Student: How does a nanobody grip a helical surface where greasy leucines lie close to charged glutamates? The target is a TfoX/Sxy family DNA transformation protein from Bacteroidota, possibly just one domain of it.

Target sequence: MNTLSNIKNIGPKTVQMLHDIGISSLEDLLQADYREIKKRLIARGIRPHLNMFYAIEMGLQNRTWHSITEQEKREIQHILGMAE

Starting nanobody: QVQLQESGGGLVAAGGSLRLSCAASGNTSLIAVMGWYRQAPGKERELVASISVGGITNYADSVKGRFTISRDNAKNTVYLAMASLKPEDTAVYYCAALDALSPSSTLGGDGGDLYWGQGTQVTVSS

Predicted complex (target, then binder):
Amino acid sequence: MNTLSNIKNIGPKTVQMLHDIGISSLEDLLQADYREIKKRLIARGIRPHLNMFYAIEMGLQNRTWHSITEQEKREIQHILGMAE
Amino acid sequence: QVQLQESGGGLVAAGGSLRLSCAASGNTSLIAVMGWYRQAPGKERELVASISVGGITNYADSVKGRFTISRDNAKNTVYLAMASLKPEDTAVYYCAALDALSPSSTLGGDGGDLYWGQGTQVTVSS
């Protein structure tokens, strides 16, 4: 449980949402496909928001939330098929 | 620990192409980003390209449009496809990996907790 909470930008609400969809460790998150995470959230009635994926990506890279570039945001948007 | 092994370097004429490979082995489960740095004689090591496990890429301005980083589905090997090579690209190319729990601050930083390969020479003749 606490391994996910050691990641930058990832607060208790995000940790709980990841646990609810079967992602309980950092290793689980590093192996997860963002498209599959989106799918599992929708199946649980949770609306996926781009800011959560931005926070996860920056956290996995050990970067602060605000360091994400517009190019990186567009890549994430493309992967997820989501618009701002 | 993580071991990184580069391959694919060599001598090539200007305008040519090379493909570098980097295989990661050992305790690879926490690797979050892999990438390539290069160092020409008398110059500082610089980031060339990186790719995260989420598939997010970054490139140095000097190589954008000419180099492409990719990873295989197992996420233990990354590739650098280099096209339209110039004599200025001559350098030792090093594979690097970032651990997700590393205190490193940026992809372009020399964050101290990066894993490094031994390097592979790329020489572009005019």

Tutor: It has to cover the nonpolar side chains while leaving the charged ones with water or hydrogen-bond partners. All structures and binding outcomes here are computed, not measured. Numbering runs sequentially along each chain, not by an antibody scheme, and each step mutates the nanobody that is the best design so far.

Student: Take Ser52→Glu in CDR2, the second binding loop. The serine hydrogen-bonds to the target's Glu57.

Tutor: The variant comes out far behind in the prediction, with no reliable binding arrangement. A small hydrogen-bond donor has probably given way to a longer side chain whose charge repels Glu57.

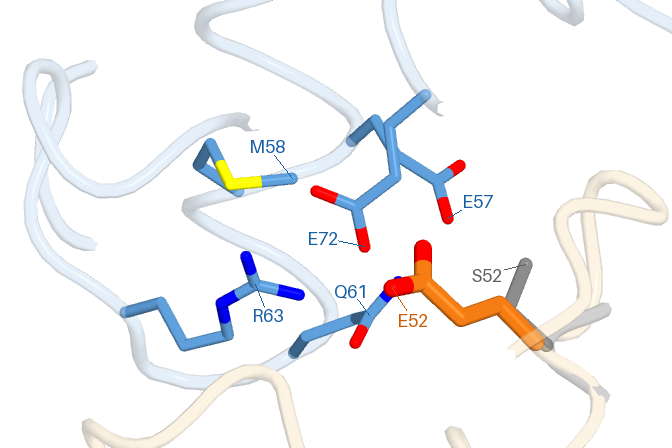
Ser52→Glu laid onto the earlier pose near target Glu57, Gln61 and Arg63, with the old side chain gray, the new one orange and target residues blue. Throughout, dashed lines are the polar contacts of just the one model drawn; the text follows the consensus of the predictions, so the two can differ.

Student: And Ser52→Gly, removing the side chain that bonds to Glu57?

Tutor: That is predicted to bind far more weakly, again without a dependable pose. Glycine brings neither charge nor bulk, which suggests that the hydroxyl itself matters, though a looser loop could contribute.

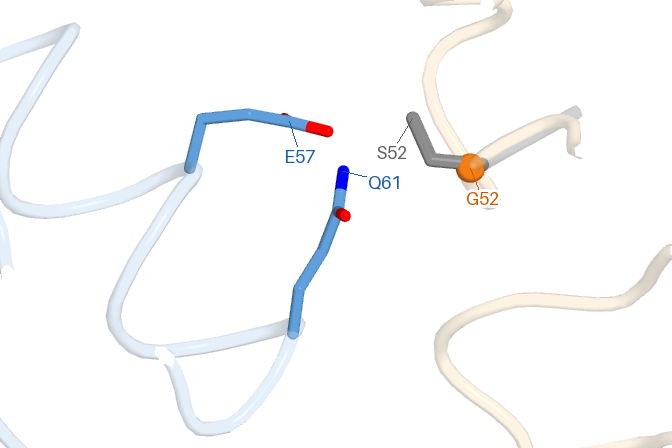
Ser52→Gly with target Glu57 and Gln61.

Student: In CDR1, Ser29 only grazes the target's Glu27 and Leu30. What does Ser29→Ala do?

Tutor: The prediction hardly moves. Alanine rests against Glu27, so this hydroxyl seems dispensable. The design keeps serine.

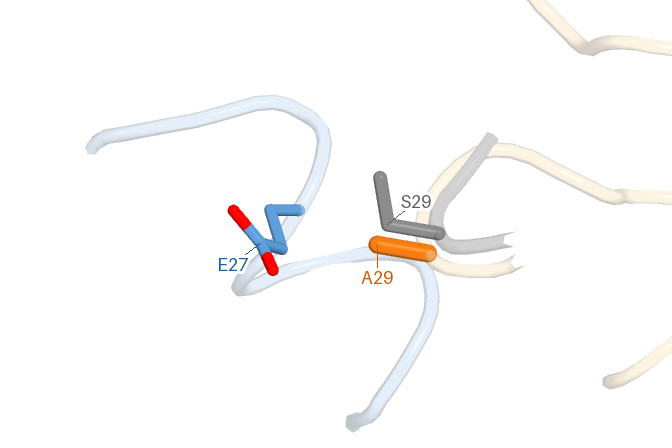
Ser29→Ala beside target Glu27.

Student: What about Pro103→Leu in CDR3, where proline brushes the target's Asn62?

Tutor: It comes out about level and is not kept. Leu103 makes a backbone hydrogen bond to Asn62, and the nanobody's Ala32 settles against target Leu60. Losing the proline ring frees a backbone NH, but perhaps the added flexibility offsets the new contacts.

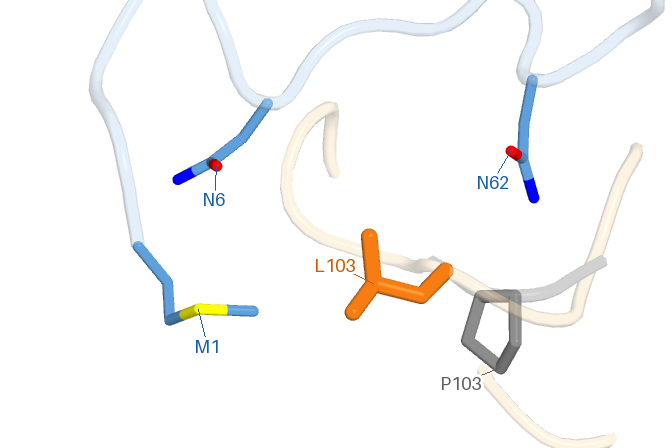
Pro103→Leu with target Met1, Asn6 and Asn62.

Student: Suppose Ser52→Asn, Gly55→Leu and Thr57→Ala come together. On the target, Ser52 bonds to Glu57, Gly55 skims Glu75, and Thr57 bonds to Glu75 and, through its backbone, to both Gln71 and Glu75.

Tutor: This combination falls far behind in the prediction, and its placement is uncertain. Two hydroxyls that serve glutamates disappear while a glycine gains bulk. Any of these could be responsible.

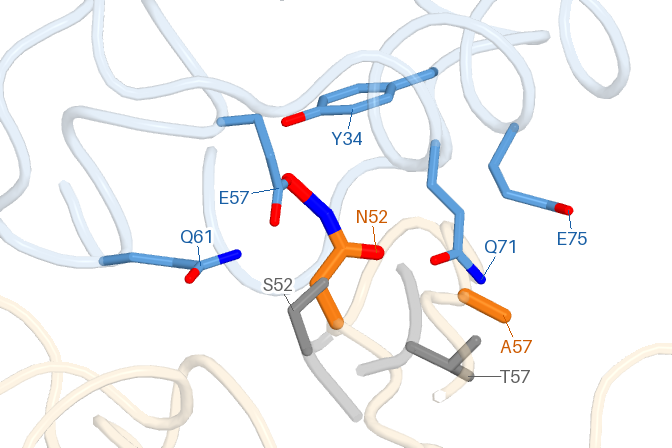
Ser52→Asn and Thr57→Ala with target residues including Glu57, Gln71 and Glu75.

Student: Val33 in CDR1 lies against the target's Gln61. How does Val33→Phe fare?

Tutor: Predicted binding is much weaker, and no convincing pose emerges. The space beside Gln61 may fit a compact valine but not an aromatic ring.

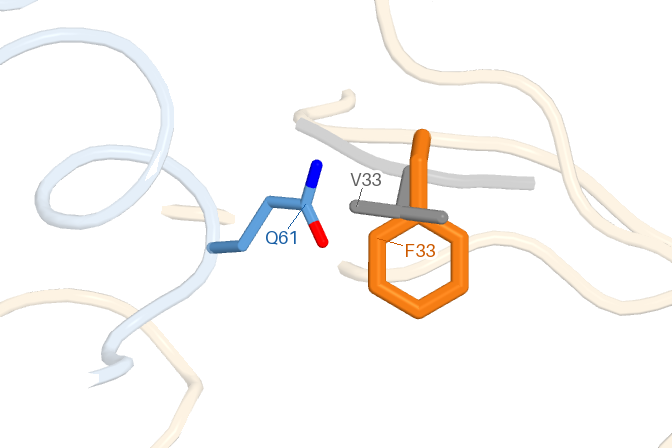
Val33→Phe beside target Gln61.

Student: Consider Ser52→Lys, Ser102→Asp and Ser104→Val. Ser52 bonds to target Glu57, and the two CDR3 serines use their backbones to bond to target Asn62.

Tutor: The trio comes out far behind, with no trustworthy predicted complex. Lysine complements a glutamate in charge, yet may be too long for the serine's place. The CDR3 mutations could also distort their loop, so the cause stays open.

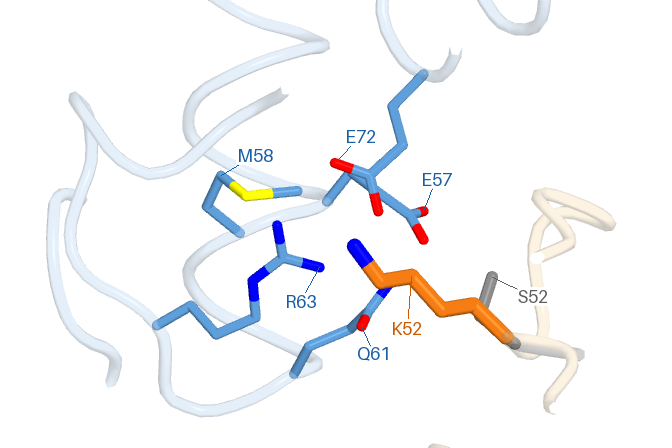
Ser52→Lys laid onto the earlier pose near target Glu57, Gln61 and Glu72.

Student: What of Leu30→Ile, Ser105→Gln and Leu107→Tyr? The nanobody's Leu30 nestles against target Leu26, Glu27 and Leu30. Ser105 lightly meets target Asn62 and Arg63, while Leu107 has no lasting contact.

Tutor: Together they are predicted to bind far more weakly. Ile30 only grazes the target's Leu30, Gln105 has no stable partner, and Tyr107 just reaches target Gln61. Isoleucine branches closer to the backbone and may fit the leucine patch poorly, though its effect is not isolated.

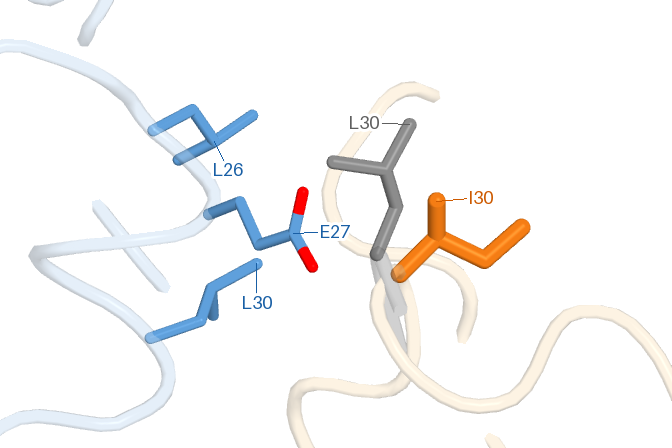
Leu30→Ile with target Leu26, Glu27 and Leu30.

Student: Ile56 in CDR2 sits among the target's Glu57, Glu72, Glu75 and Ile76. What happens with Ile56→Phe?

Tutor: The prediction puts it far behind and cannot place it reliably. Isoleucine probably fits between Ile76 and the carbon stems of the glutamates in a way that a broad, flat ring cannot.

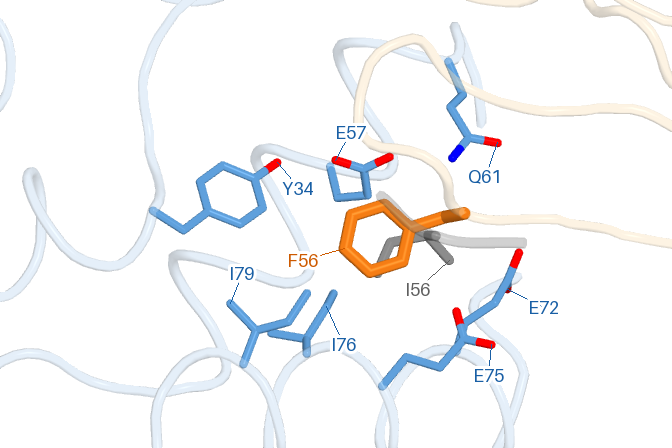
Ile56→Phe among target residues including Glu57, Glu72, Glu75 and Ile76.

Student: How about Ala32→Ile, Thr57→His and Ser104→Lys? Ala32 brushes target Leu30 and Leu60, Thr57 bonds to Gln71 and Glu75, and Ser104's backbone bonds to Asn62.

Tutor: Predicted binding is about the same, so none is carried forward. Ile32 presses against both leucines. His57 keeps the side-chain and backbone bonds to Glu75, but not the one to Gln71, and Lys104 only skims Asn62. The nanobody's Ala100 also loses target Leu30, and its Leu101 loses target Leu26. Gains and losses may cancel.

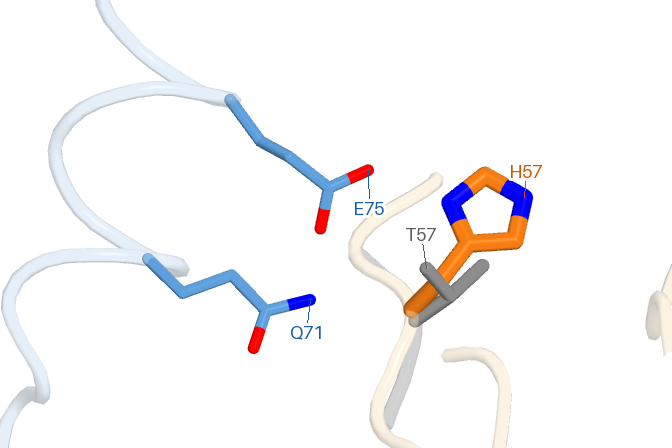
Thr57→His with target Gln71 and Glu75.

Student: And Pro103→Gly, at the proline that brushes target Asn62?

Tutor: It is roughly a tie in the prediction, so proline stays. As with leucine, a backbone bond to Asn62 appears and the nanobody's Ala32 meets target Leu60. Such different replacements behaving alike suggests that the side chain matters little here.

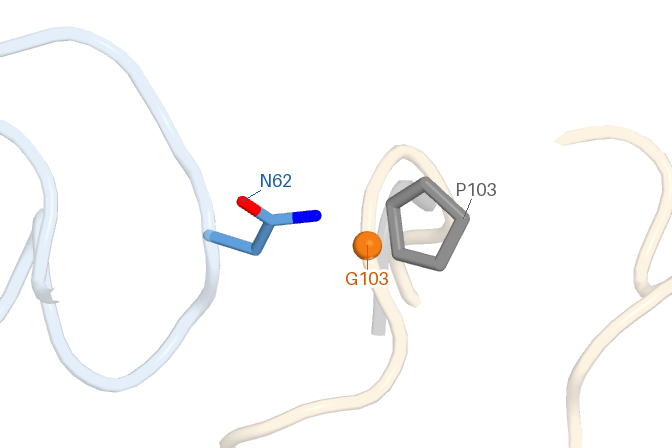
Pro103→Gly beside target Asn62.

Student: Take Ser52→Lys, Asn58→Lys and Ala100→Trp. Ser52 and Asn58 bond to target Glu57 and Glu72 respectively, and Ala100 in CDR3 touches target Leu26 and Leu30.

Tutor: This variant is predicted to bind much more weakly, with no settled pose. Adding positive charge near the glutamates is not enough in this combination. Lost short hydrogen bonds or crowding by tryptophan could each explain it.

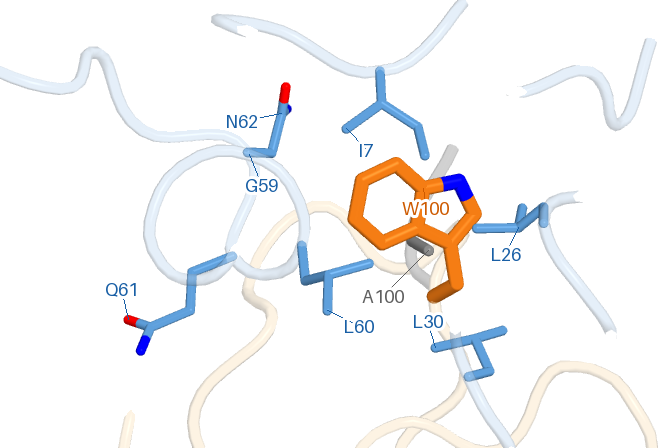
Ala100→Trp with target residues including Leu26, Leu30 and Leu60.

Student: What about Ala100→Phe, Ser102→Tyr and Ser104→Asp? Ala100 lies on those same leucines, and both serines make backbone bonds to target Asn62.

Tutor: They come out far behind in the prediction. Phe100 touches target Leu26 and Leu60, but Tyr102 and Asp104 have no steady hold on the target. Backbone bonds depend on loop shape, which any of these larger side chains might alter.

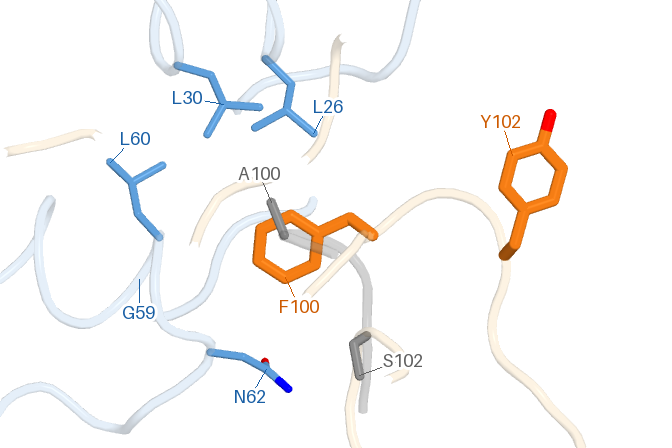
Ala100→Phe and Ser102→Tyr with target residues including Leu26, Leu60 and Asn62.

Student: What does Ser105→Ile do alone? The serine lightly meets target Asn62 and Arg63.

Tutor: It is predicted to bind more weakly. Isoleucine makes no lasting contact, just as glutamine made none there. This stretch of loop may need a small residue to approach the target.

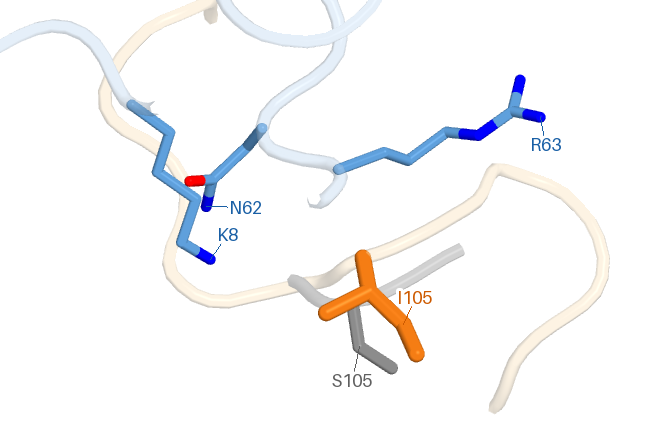
Ser105→Ile with target Lys8, Asn62 and Arg63.

Student: And Ser29→Asn, where serine grazes target Glu27 and Leu30?

Tutor: Predicted binding is essentially unchanged, and the starting design remains the best so far. Asparagine leans on Glu27 and hydrogen-bonds to it. A bond at an exposed edge may be worth little more than the bonds to water it replaces.

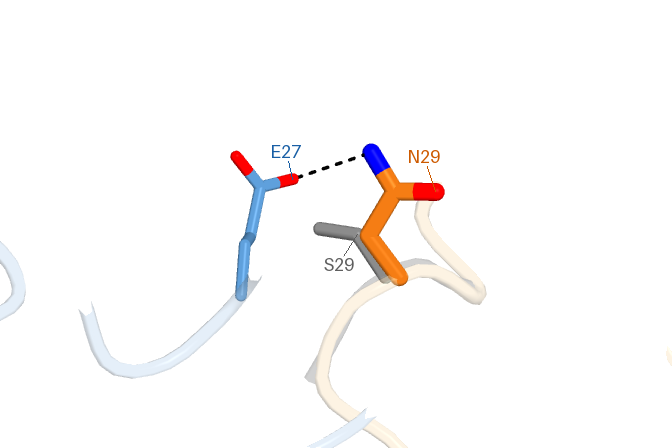
Ser29→Asn beside target Glu27.

Student: Gly54 in CDR2 has only faint contact with target Tyr34, Glu57 and Ile79. How does Gly54→Asn fare?

Tutor: It comes out ahead in the prediction and becomes the best design so far. Asn54 lies against Tyr34 and hydrogen-bonds to both Tyr34 and Glu57. Elsewhere, the nanobody's Ala32 meets target Leu60 and its Leu101 meets target Asn2, while Thr57 loses its backbone bond to target Gln71. The amide probably fills unused space with matching polar groups, and asparagine tolerates many backbone shapes that suit glycine.

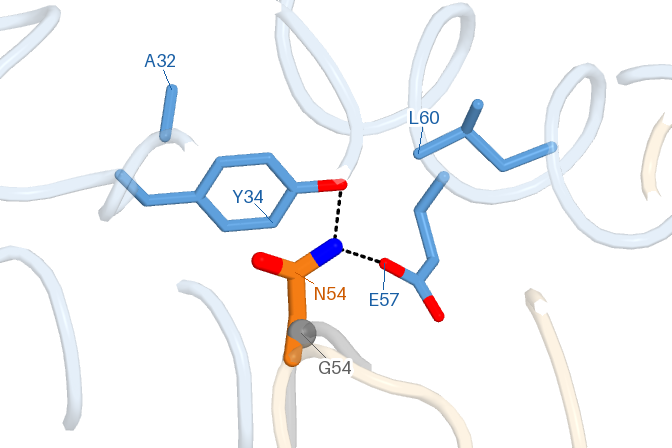
Gly54→Asn with target Ala32, Tyr34, Glu57 and Leu60.

Student: With Asn54 in place, Ala100 rests on target Leu26. What about Ala100→Pro?

Tutor: The variant is predicted to bind more tightly, so proline is carried forward too. It touches target Leu26 and Leu60, although the nanobody's Leu30 loses contact with the target's Leu30. Phenylalanine reached the same pair in a combination that fell behind, so proline's advantage may lie in covering them compactly while stiffening the loop.

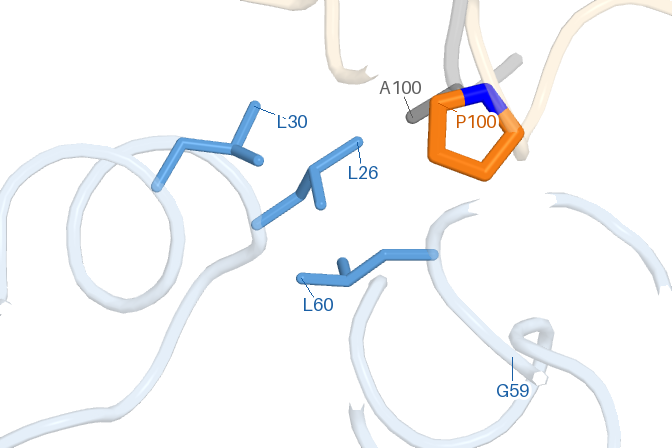
Ala100→Pro with target Leu26, Leu30, Gly59 and Leu60.

Student: In that design, Pro103, Ser105 and Thr106 have no steady target contact. What follows from Pro103→Gln, Ser105→Gly and Thr106→Asn?

Tutor: The set comes out ahead in the prediction and is kept. Gln103 and Gly105 make backbone bonds to target Asn62, the nanobody's Ser104 regains its own, and Asn106 lies against target Asn62 and Arg63. The loop seems to reshape around Asn62, perhaps helped by glycine's freedom, but no single mutation can take the credit.

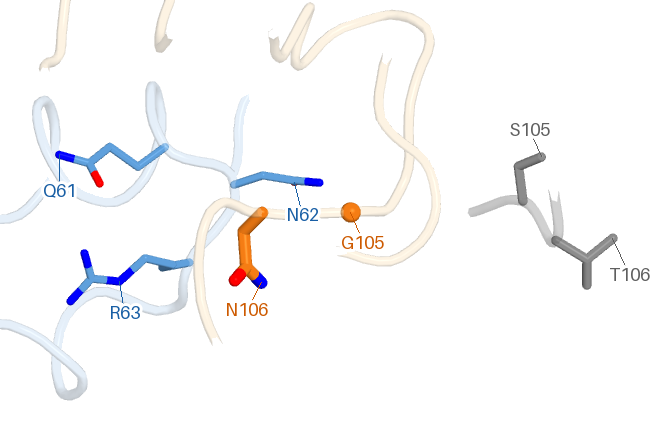
Thr106→Asn and Ser105→Gly, with the old binder laid onto the new pose near target Gln61, Asn62 and Arg63.

Student: Which design is best overall?

Tutor: The one carrying Gly54→Asn, Ala100→Pro, Pro103→Gln, Ser105→Gly and Thr106→Asn. It is predicted to bind far more tightly than the start, and its interface is modelled with confidence.

Final nanobody: QVQLQESGGGLVAAGGSLRLSCAASGNTSLIAVMGWYRQAPGKERELVASISVNGITNYADSVKGRFTISRDNAKNTVYLAMASLKPEDTAVYYCAALDPLSQSGNLGGDGGDLYWGQGTQVTVSS

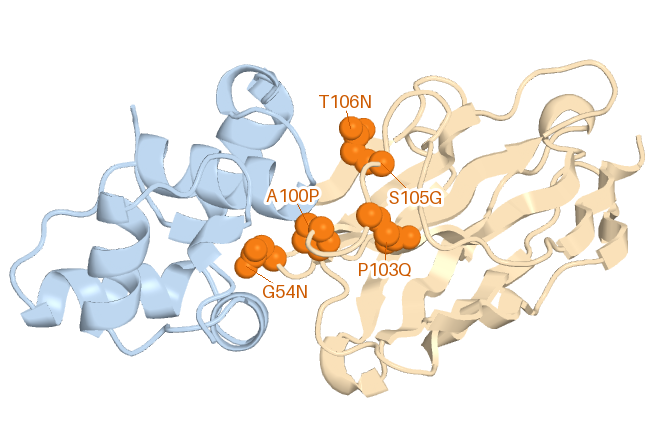
The whole final complex, with the target pale blue, the binder pale orange and side chains that differ from the start as orange spheres.

Student: So what does this target want from a binder?

Tutor: On the acidic side, the predictions favor short, neutral hydrogen-bonding side chains in CDR2. The nanobody's Ser52 and Asn54 serve target Glu57, with Asn54 also engaging Tyr34. Its Thr57 and Asn58 bond to target Glu75 and Glu72, and its aliphatic Ile56 fits against these glutamates and Ile76.

On the nonpolar side, they favor modest hydrophobic residues. The nanobody's Leu30, Pro100 and Leu101 gather around target Leu26, its Ala32 and Pro100 cover Leu60, and its Val33 and Leu98 flank Gln61. Around target Asn62, they favor a CDR3 that offers its backbone at positions 103 to 105, with glycine at 105 in the best combination.

They disfavor replacing the nanobody's Ser52, putting phenylalanine at 33 or 56, and putting isoleucine at 105. Lysines near the glutamates and large aromatics at 100 also fare poorly, though only within combinations. Extra contacts from 29 or 103 alone bring little predicted benefit.